The target was a DUF4240 domain-containing protein from Actinomycetes.

Target sequence: MREDLREELARRTEADQQVRNAWLAITSTRHSDPAGRDGAAGTDAADPAEREVLADRMREIDADNTAWLRAVIAEHGWPGETLVGPVGASDAWLIAQHADHDPEFQAECLELLRAAVVAGDASTRHLAYLTDRVLCARDEPQIYGTQFWRGPQGTDALGPRPIADPEHLDARRAAAGLEPFATYLAHMTA

Starting binder sequence: MFTEEEKAFMKRLLRNLENLPDPDPLLDALAETQDDQMAGDPSFYERFKPILKEHIKKIKERRKK

Modelled complex:
Amino acid sequence: MREDLREELARRTEADQQVRNAWLAITSTRHSDPAGRDGAAGTDAADPAEREVLADRMREIDADNTAWLRAVIAEHGWPGETLVGPVGASDAWLIAQHADHDPEFQAECLELLRAAVVAGDASTRHLAYLTDRVLCARDEPQIYGTQFWRGPQGTDALGPRPIADPEHLDARRAAAGLEPFATYLAHMTA
Amino acid sequence: MFTEEEKAFMKRLLRNLENLPDPDPLLDALAETQDDQMAGDPSFYERFKPILKEHIKKIKERRKK
Repeated sequence: MREDLREELARRTEADQQVRNAWLAITSTRHSDPAGRDGAAGTDAADPAEREVLADRMREIDADNTAWLRAVIAEHGWPGETLVGPVGASDAWLIAQHADHDPEFQAECLELLRAAVVAGDASTRHLAYLTDRVLCARDEPQIYGTQFWRGPQGTDALGPRPIADPEHLDARRAAAGLEPFATYLAHMTA
Repeated sequence: MFTEEEKAFMKRLLRNLENLPDPDPLLDALAETQDDQMAGDPSFYERFKPILKEHIKKIKERRKK
């Protein structure tokens, strides 16, 4: 176990979560969405300057975390559960999941994560999520139904991004350790 | 009852709520927060949601002076 890497992953995930929670708190369709009682159907009324500051900070954190994780991978390989523990491995996955500005890196991480899962050193649920993230970045149908959006323009009700072969979706989800899709859909759209 | 990953997520989110001017939007967007920040499980959401609601209530009570 590399305690120094585990602790750094925790610090970087803390920073990531702080800014994303703050951004979500000001951009989310708050109570206006639950009843459609105001004009906030996909629209956020937050101060544009505050939104831009947070968006800039998110981009900085994502870029710095990506560069750091790339250096870790070059020296140690994928930081799996043996190297950094289960929480540390989840943190490494999260950094990769959030590297949307660098879809080639995300795809590299996907292959490394897949190998770690085969070795029993990473989560099948994390693999399913990153698989779908990489596919969605390529504008391809997702496999596991883990990625949701408010439509191509951000103005629709929250729903799944396009899913490949929906007839066999639940078999794929079950194999990855995920709940039935109907359960997940109900949860996401309640 | 909670996995180590779930515990870490809960701890971070509850701590971060203390620093937000308005924590209510995170309650309304918990599913999105969970999906964006960990590989979520709806059973986790149902187990965590009451804890989150109580924490937000306590934050608001403290802020009323």

All structures and binding changes described here were predicted by a computational model, and none was measured.

The first step made the substitution D36A in the binder's second helix, where the aspartate formed a salt bridge with target R20 and hydrogen bonds with target H98. Predicted binding after D36A was far worse than that of the starting design, which remained the template, the best design so far. The alanine made no lasting contact, the binder shifted, and its neighbours D35 and Q37 lost contacts too. The carboxylate probably helped hold this whole stretch in position.

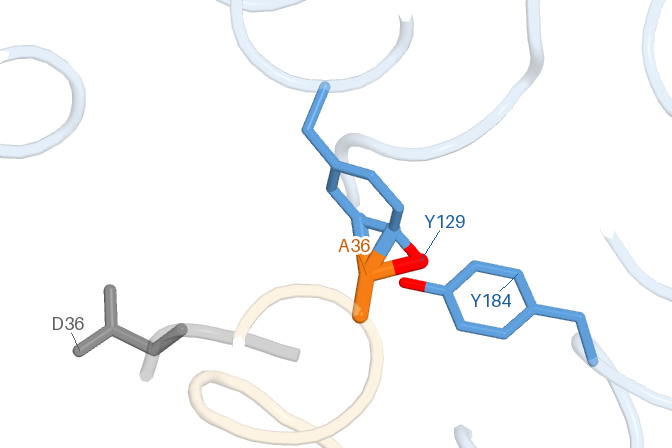
D36A near target Y129 and Y184, with the old binder laid onto the new pose; in close-ups the old side chain is gray, the new one orange and target residues blue. Each close-up shows one of several predicted models, with close polar atoms joined by dashes; a bond that most other predictions lack is treated as absent in the text.

A31E+D35T altered two residues of the same helix. A31 lay against target H187 and M188, while D35 touched M188 and hydrogen-bonded to target Y184. The pair severely compromised predicted affinity and was discarded. The model found no reliable placement for the binder. A crowded glutamate or a lost hydrogen bond could each have been responsible, and the two were not tested separately.

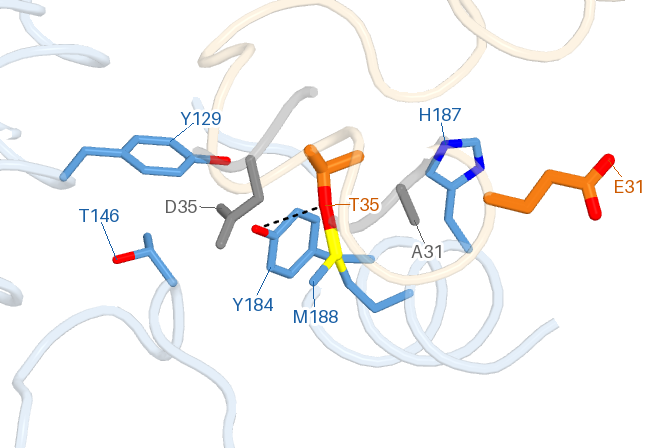
A31E+D35T with target Y129, T146, Y184, H187 and M188.

T33V replaced a second-helix threonine that only grazed target N21 and L24. For binding to the target, T33V was predicted to be beneficial, and it entered the template. The valine packed against L24, and binder L26 gained a contact with target A25. Exchanging a hydroxyl for a methyl group preserves the shape of the side chain, and probably made it a better neighbour for the leucine.

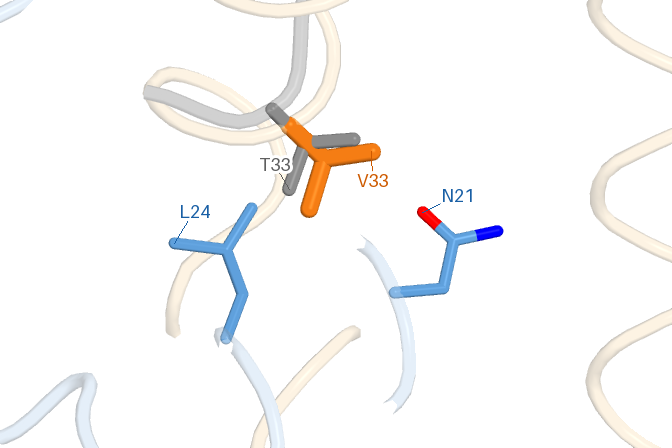
T33V beside target N21 and L24.

In the first helix, E5I removed a glutamate that hydrogen-bonded to target S90 and H126. Modelled binding after E5I was better than that of the template, and the substitution was carried forward. The isoleucine gave up both bonds and rested on target P86, V87 and S90. Covering this largely nonpolar patch was apparently worth more than polar bonds that had to compete with water.

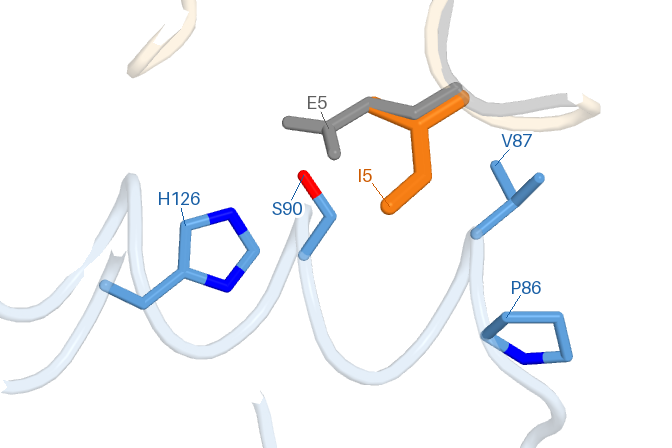
E5I with target P86, V87, S90 and H126.

L26E put a charge into the second helix, where the leucine lay across target N21, L24 and A25. The substitution sharply reduced predicted affinity, so the leucine stayed. The glutamate found no stable partner and the binder moved. Binder D35 gained a salt bridge to target R133 but lost its bond to target Y184. The mostly nonpolar surface probably offered a carboxylate nothing to replace its surrounding water.

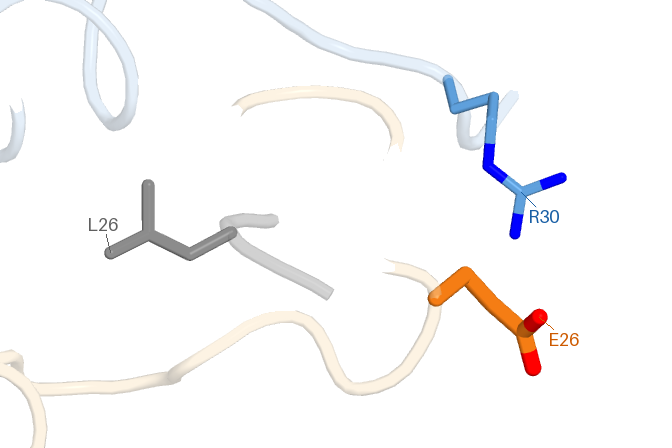
L26E near target R30, with the old binder laid onto the new pose.

The next step combined R12M+D41Q. R12, in the first helix, formed salt bridges with target E14 and D91, whereas the loop residue D41 only brushed target R125 and E179. For predicted binding, the combination was strongly detrimental and was not kept. No dependable bound structure emerged. Removing a positive charge from between two acids was a plausible cause, but a contribution from D41Q could not be excluded.

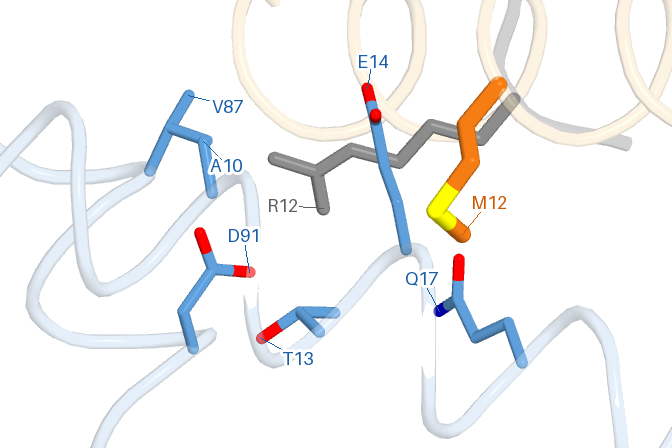
R12M near target T13, E14 and D91, with the variant laid onto the earlier design's pose.

R12Y changed the same arginine, the partner of target E14 and D91, on its own. Computed binding after R12Y was far worse than that of the template, which kept its arginine. Again the binder could not be placed with confidence. Tyrosine can donate a hydrogen bond, but its rigid, neutral ring was presumably a poor replacement for a flexible, charged side chain.

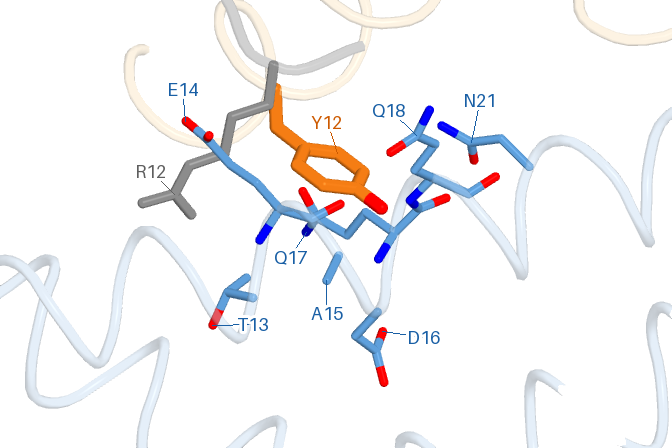
R12Y near target T13, E14 and Q17, with the variant laid onto the earlier design's pose.

E4F introduced an aromatic ring near the start of the first helix, where the glutamate made only glancing contact with target V87. The substitution greatly compromised predicted affinity and was dropped. The model gave no trustworthy arrangement of the complex, and so slight an original contact did not explain the loss. A nearby nonpolar residue on the target was evidently no guarantee that a hydrophobic side chain would help.

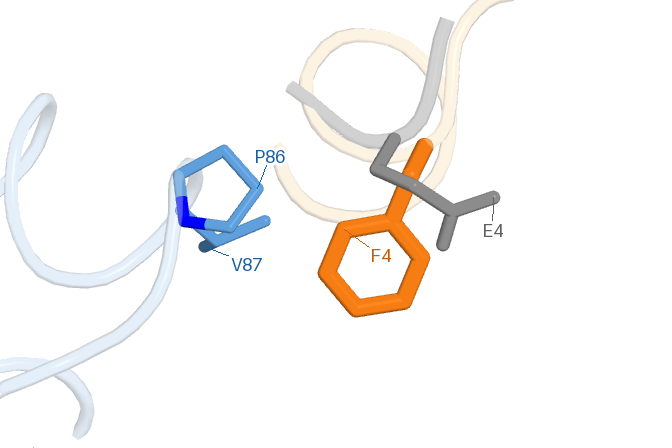
E4F near target P86 and V87, with the variant laid onto the earlier design's pose.

E32Q+R63N changed residues in the second and third helices, neither of which had a persistent contact with the target. The pair was predicted to be beneficial for binding, and both substitutions joined the template. Q32 packed against target L158 and hydrogen-bonded to the backbone of target M188, while N63 stayed out of the interface. Elsewhere, binder N16 gained a hydrogen bond to target N21, although V33 lost its contact with target L24 and D36 its salt bridge to target R20. The neutral amide's new contacts offered a likely explanation, but neither substitution was tested alone.

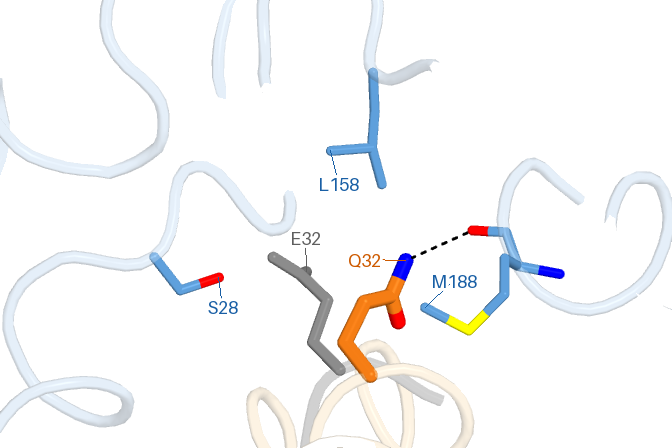
E32Q with target S28, L158 and M188.

I5M returned to the first helix, where the isoleucine now touched target P86 and S90. Predicted binding after I5M was worse than that of the template, so isoleucine was retained. Methionine reached target V87 and S90 but no longer covered P86. Hydrophobicity alone seemed insufficient here, and the compact, branched side chain may have fitted better than a long, flexible one.

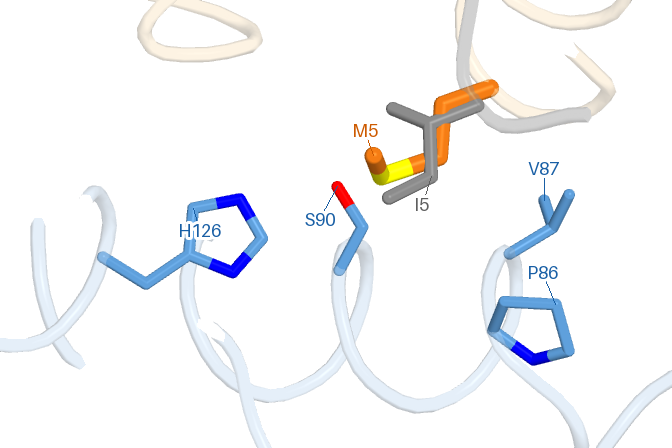
I5M with target P86, V87, S90 and H126.

Q37R+D41I altered the end of the second helix and the following loop. Q37 packed against target Q17 and hydrogen-bonded to target N21, and D41 sat close to the like charge of target E179. The pair heavily compromised modelled affinity and was set aside. The arginine merely skimmed target W93 and L94, the isoleucine touched target R125, and binder D35 lost its hydrogen bonds to target Y129 and Y184. Any relief of charge repulsion was apparently outweighed by the lost polar contacts, though the damage could not be assigned to one substitution.

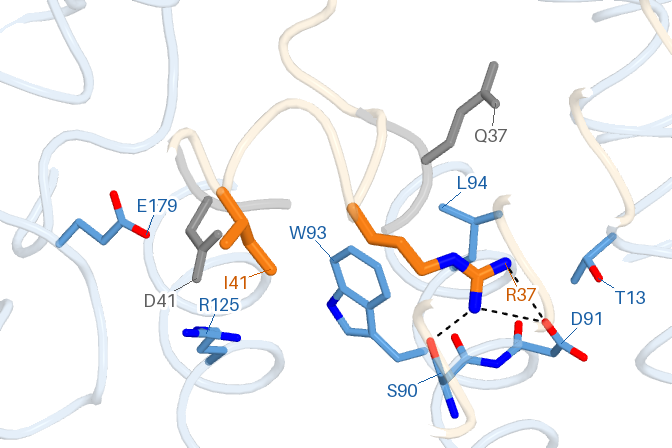
Q37R+D41I with target W93, L94, R125 and E179.

R12W replaced the arginine that, in the current template, lay against target A10 and paired with target D91. For binding, R12W was predicted to be highly detrimental, and the template was unchanged. As with methionine and tyrosine, no convincing complex was obtained. All three replacements lacked a positive charge, which suggested that side-chain bulk could not stand in for the salt bridge.

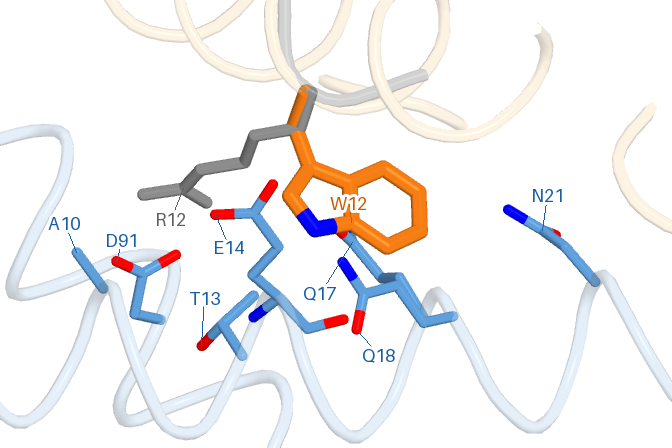
R12W near target A10, E14 and D91, with the variant laid onto the earlier design's pose.

I5L+G40Y paired a change to the isoleucine on target P86 and S90 with one to a loop glycine that scarcely touched target R125. Computed binding after I5L+G40Y was worse than that of the template, and neither was adopted. The tyrosine made extensive contacts, packing against target E179, Y184 and H187 and hydrogen-bonding to H187, with backbone bonds to target R125 and Y129. The leucine, however, touched only S90, and binder A39 lost contact with target W93. Losing P86 echoed the methionine result, but the tyrosine's own effect remained unknown.

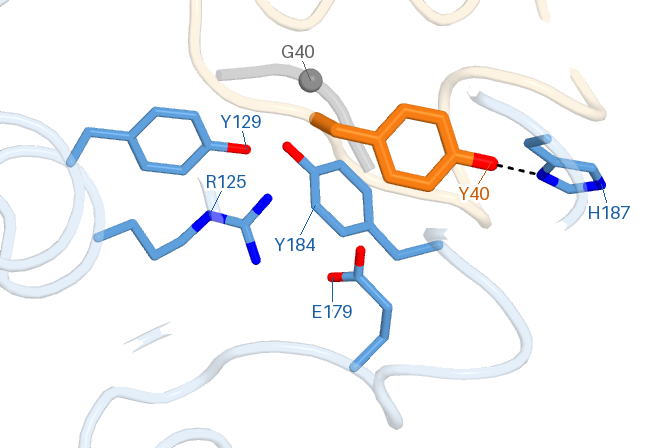
G40Y with target R125, Y129, E179, Y184 and H187.

Q37E exchanged an amide for a carboxylate at the binder position contacting target Q17 and N21. The substitution cut predicted affinity steeply and was not carried forward. Glutamate preserved both the packing and the hydrogen bond, so those contacts did not account for the result. One possibility was the cost of partly burying another negative charge directly after binder D35 and D36.

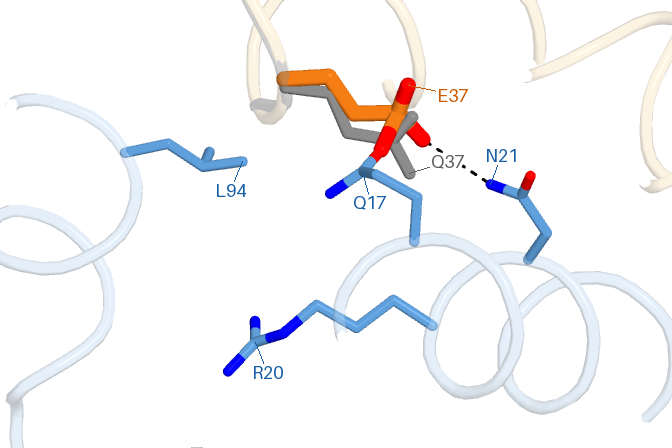
Q37E with target Q17, R20, N21 and L94.

Q37T placed a shorter, neutral residue at the same site, where glutamine rested on target Q17 and bonded to target N21. For modelled binding, Q37T was strongly detrimental, and glutamine stayed. Threonine packed against Q17 and target L94 but made no bond to N21. Taken with the arginine and glutamate variants, this suggested that the site needed both a neutral side chain and the reach to bond with N21.

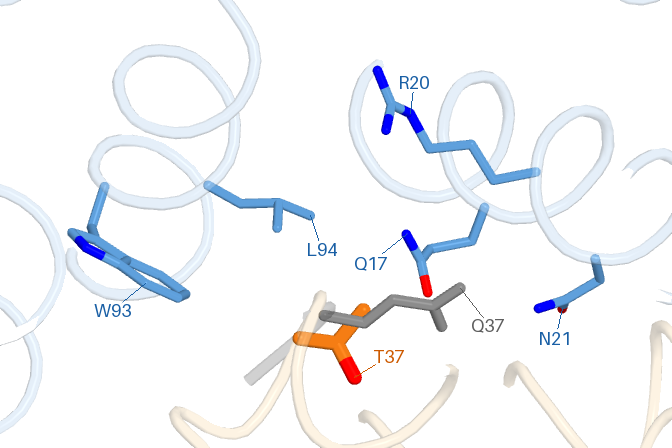
Q37T with target Q17, R20, N21, W93 and L94.

F9S+Q32S shortened two side chains. F9, in the first helix, had only marginal contact with target Q17, while Q32 touched target L158 and bonded to the backbone of target M188. Predicted binding after F9S+Q32S was far worse than that of the template, and the pair was discarded. S9 made no steady contact, S32 only packed against M188, and the binder shifted, breaking the bond between its D35 and target Y129. The lost reach of glutamine may have mattered, as may any support that phenylalanine gave to the binder's own fold.

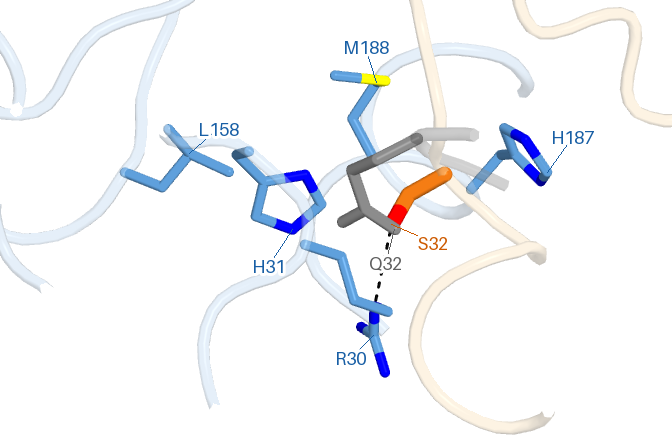
Q32S with target R30, H31, L158, H187 and M188.

The best design overall was therefore the template carrying E5I+E32Q+T33V+R63N. Its modelled interface was confident, and its predicted binding was far better than that of the starting design.

Final binder sequence: MFTEIEKAFMKRLLRNLENLPDPDPLLDALAQVQDDQMAGDPSFYERFKPILKEHIKKIKERNKK

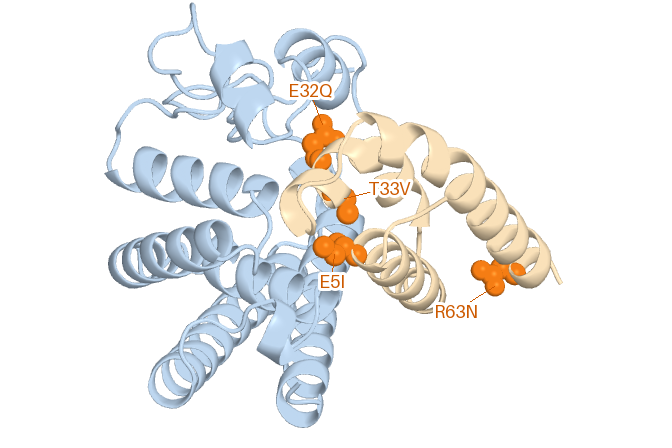
The whole final complex, with the target pale blue, the binder pale orange and side chains that differ from the start as orange spheres.

On this target, the predictions favored nonpolar side chains of the right shape alongside precisely placed polar groups. The binder's first helix was best served by isoleucine at position 5, over target P86 and S90, and by arginine at 12, paired with target D91. The second helix favored leucine at 26, on target L24 and A25, and valine over threonine at 33, although the valine's direct contact did not persist. Its polar anchors were aspartate at 36, bonded to target H98, and glutamine at 37, bonded to target N21. On evidence from paired substitutions only, the predictions also favored keeping alanine at 31 against target H187, glutamine at 32 reaching the backbone of target M188, and aspartate at 35 bonded to target Y129 and Y184.

The changes to avoid in the binder were aromatic rings at positions 4 and 12, a negative charge at 26, removal of the carboxylate at 36, and a charged or shortened side chain at 37. Additional contacts did not in themselves ensure better predicted binding, and the largest losses often came with a disturbance of the binder's whole placement on the target.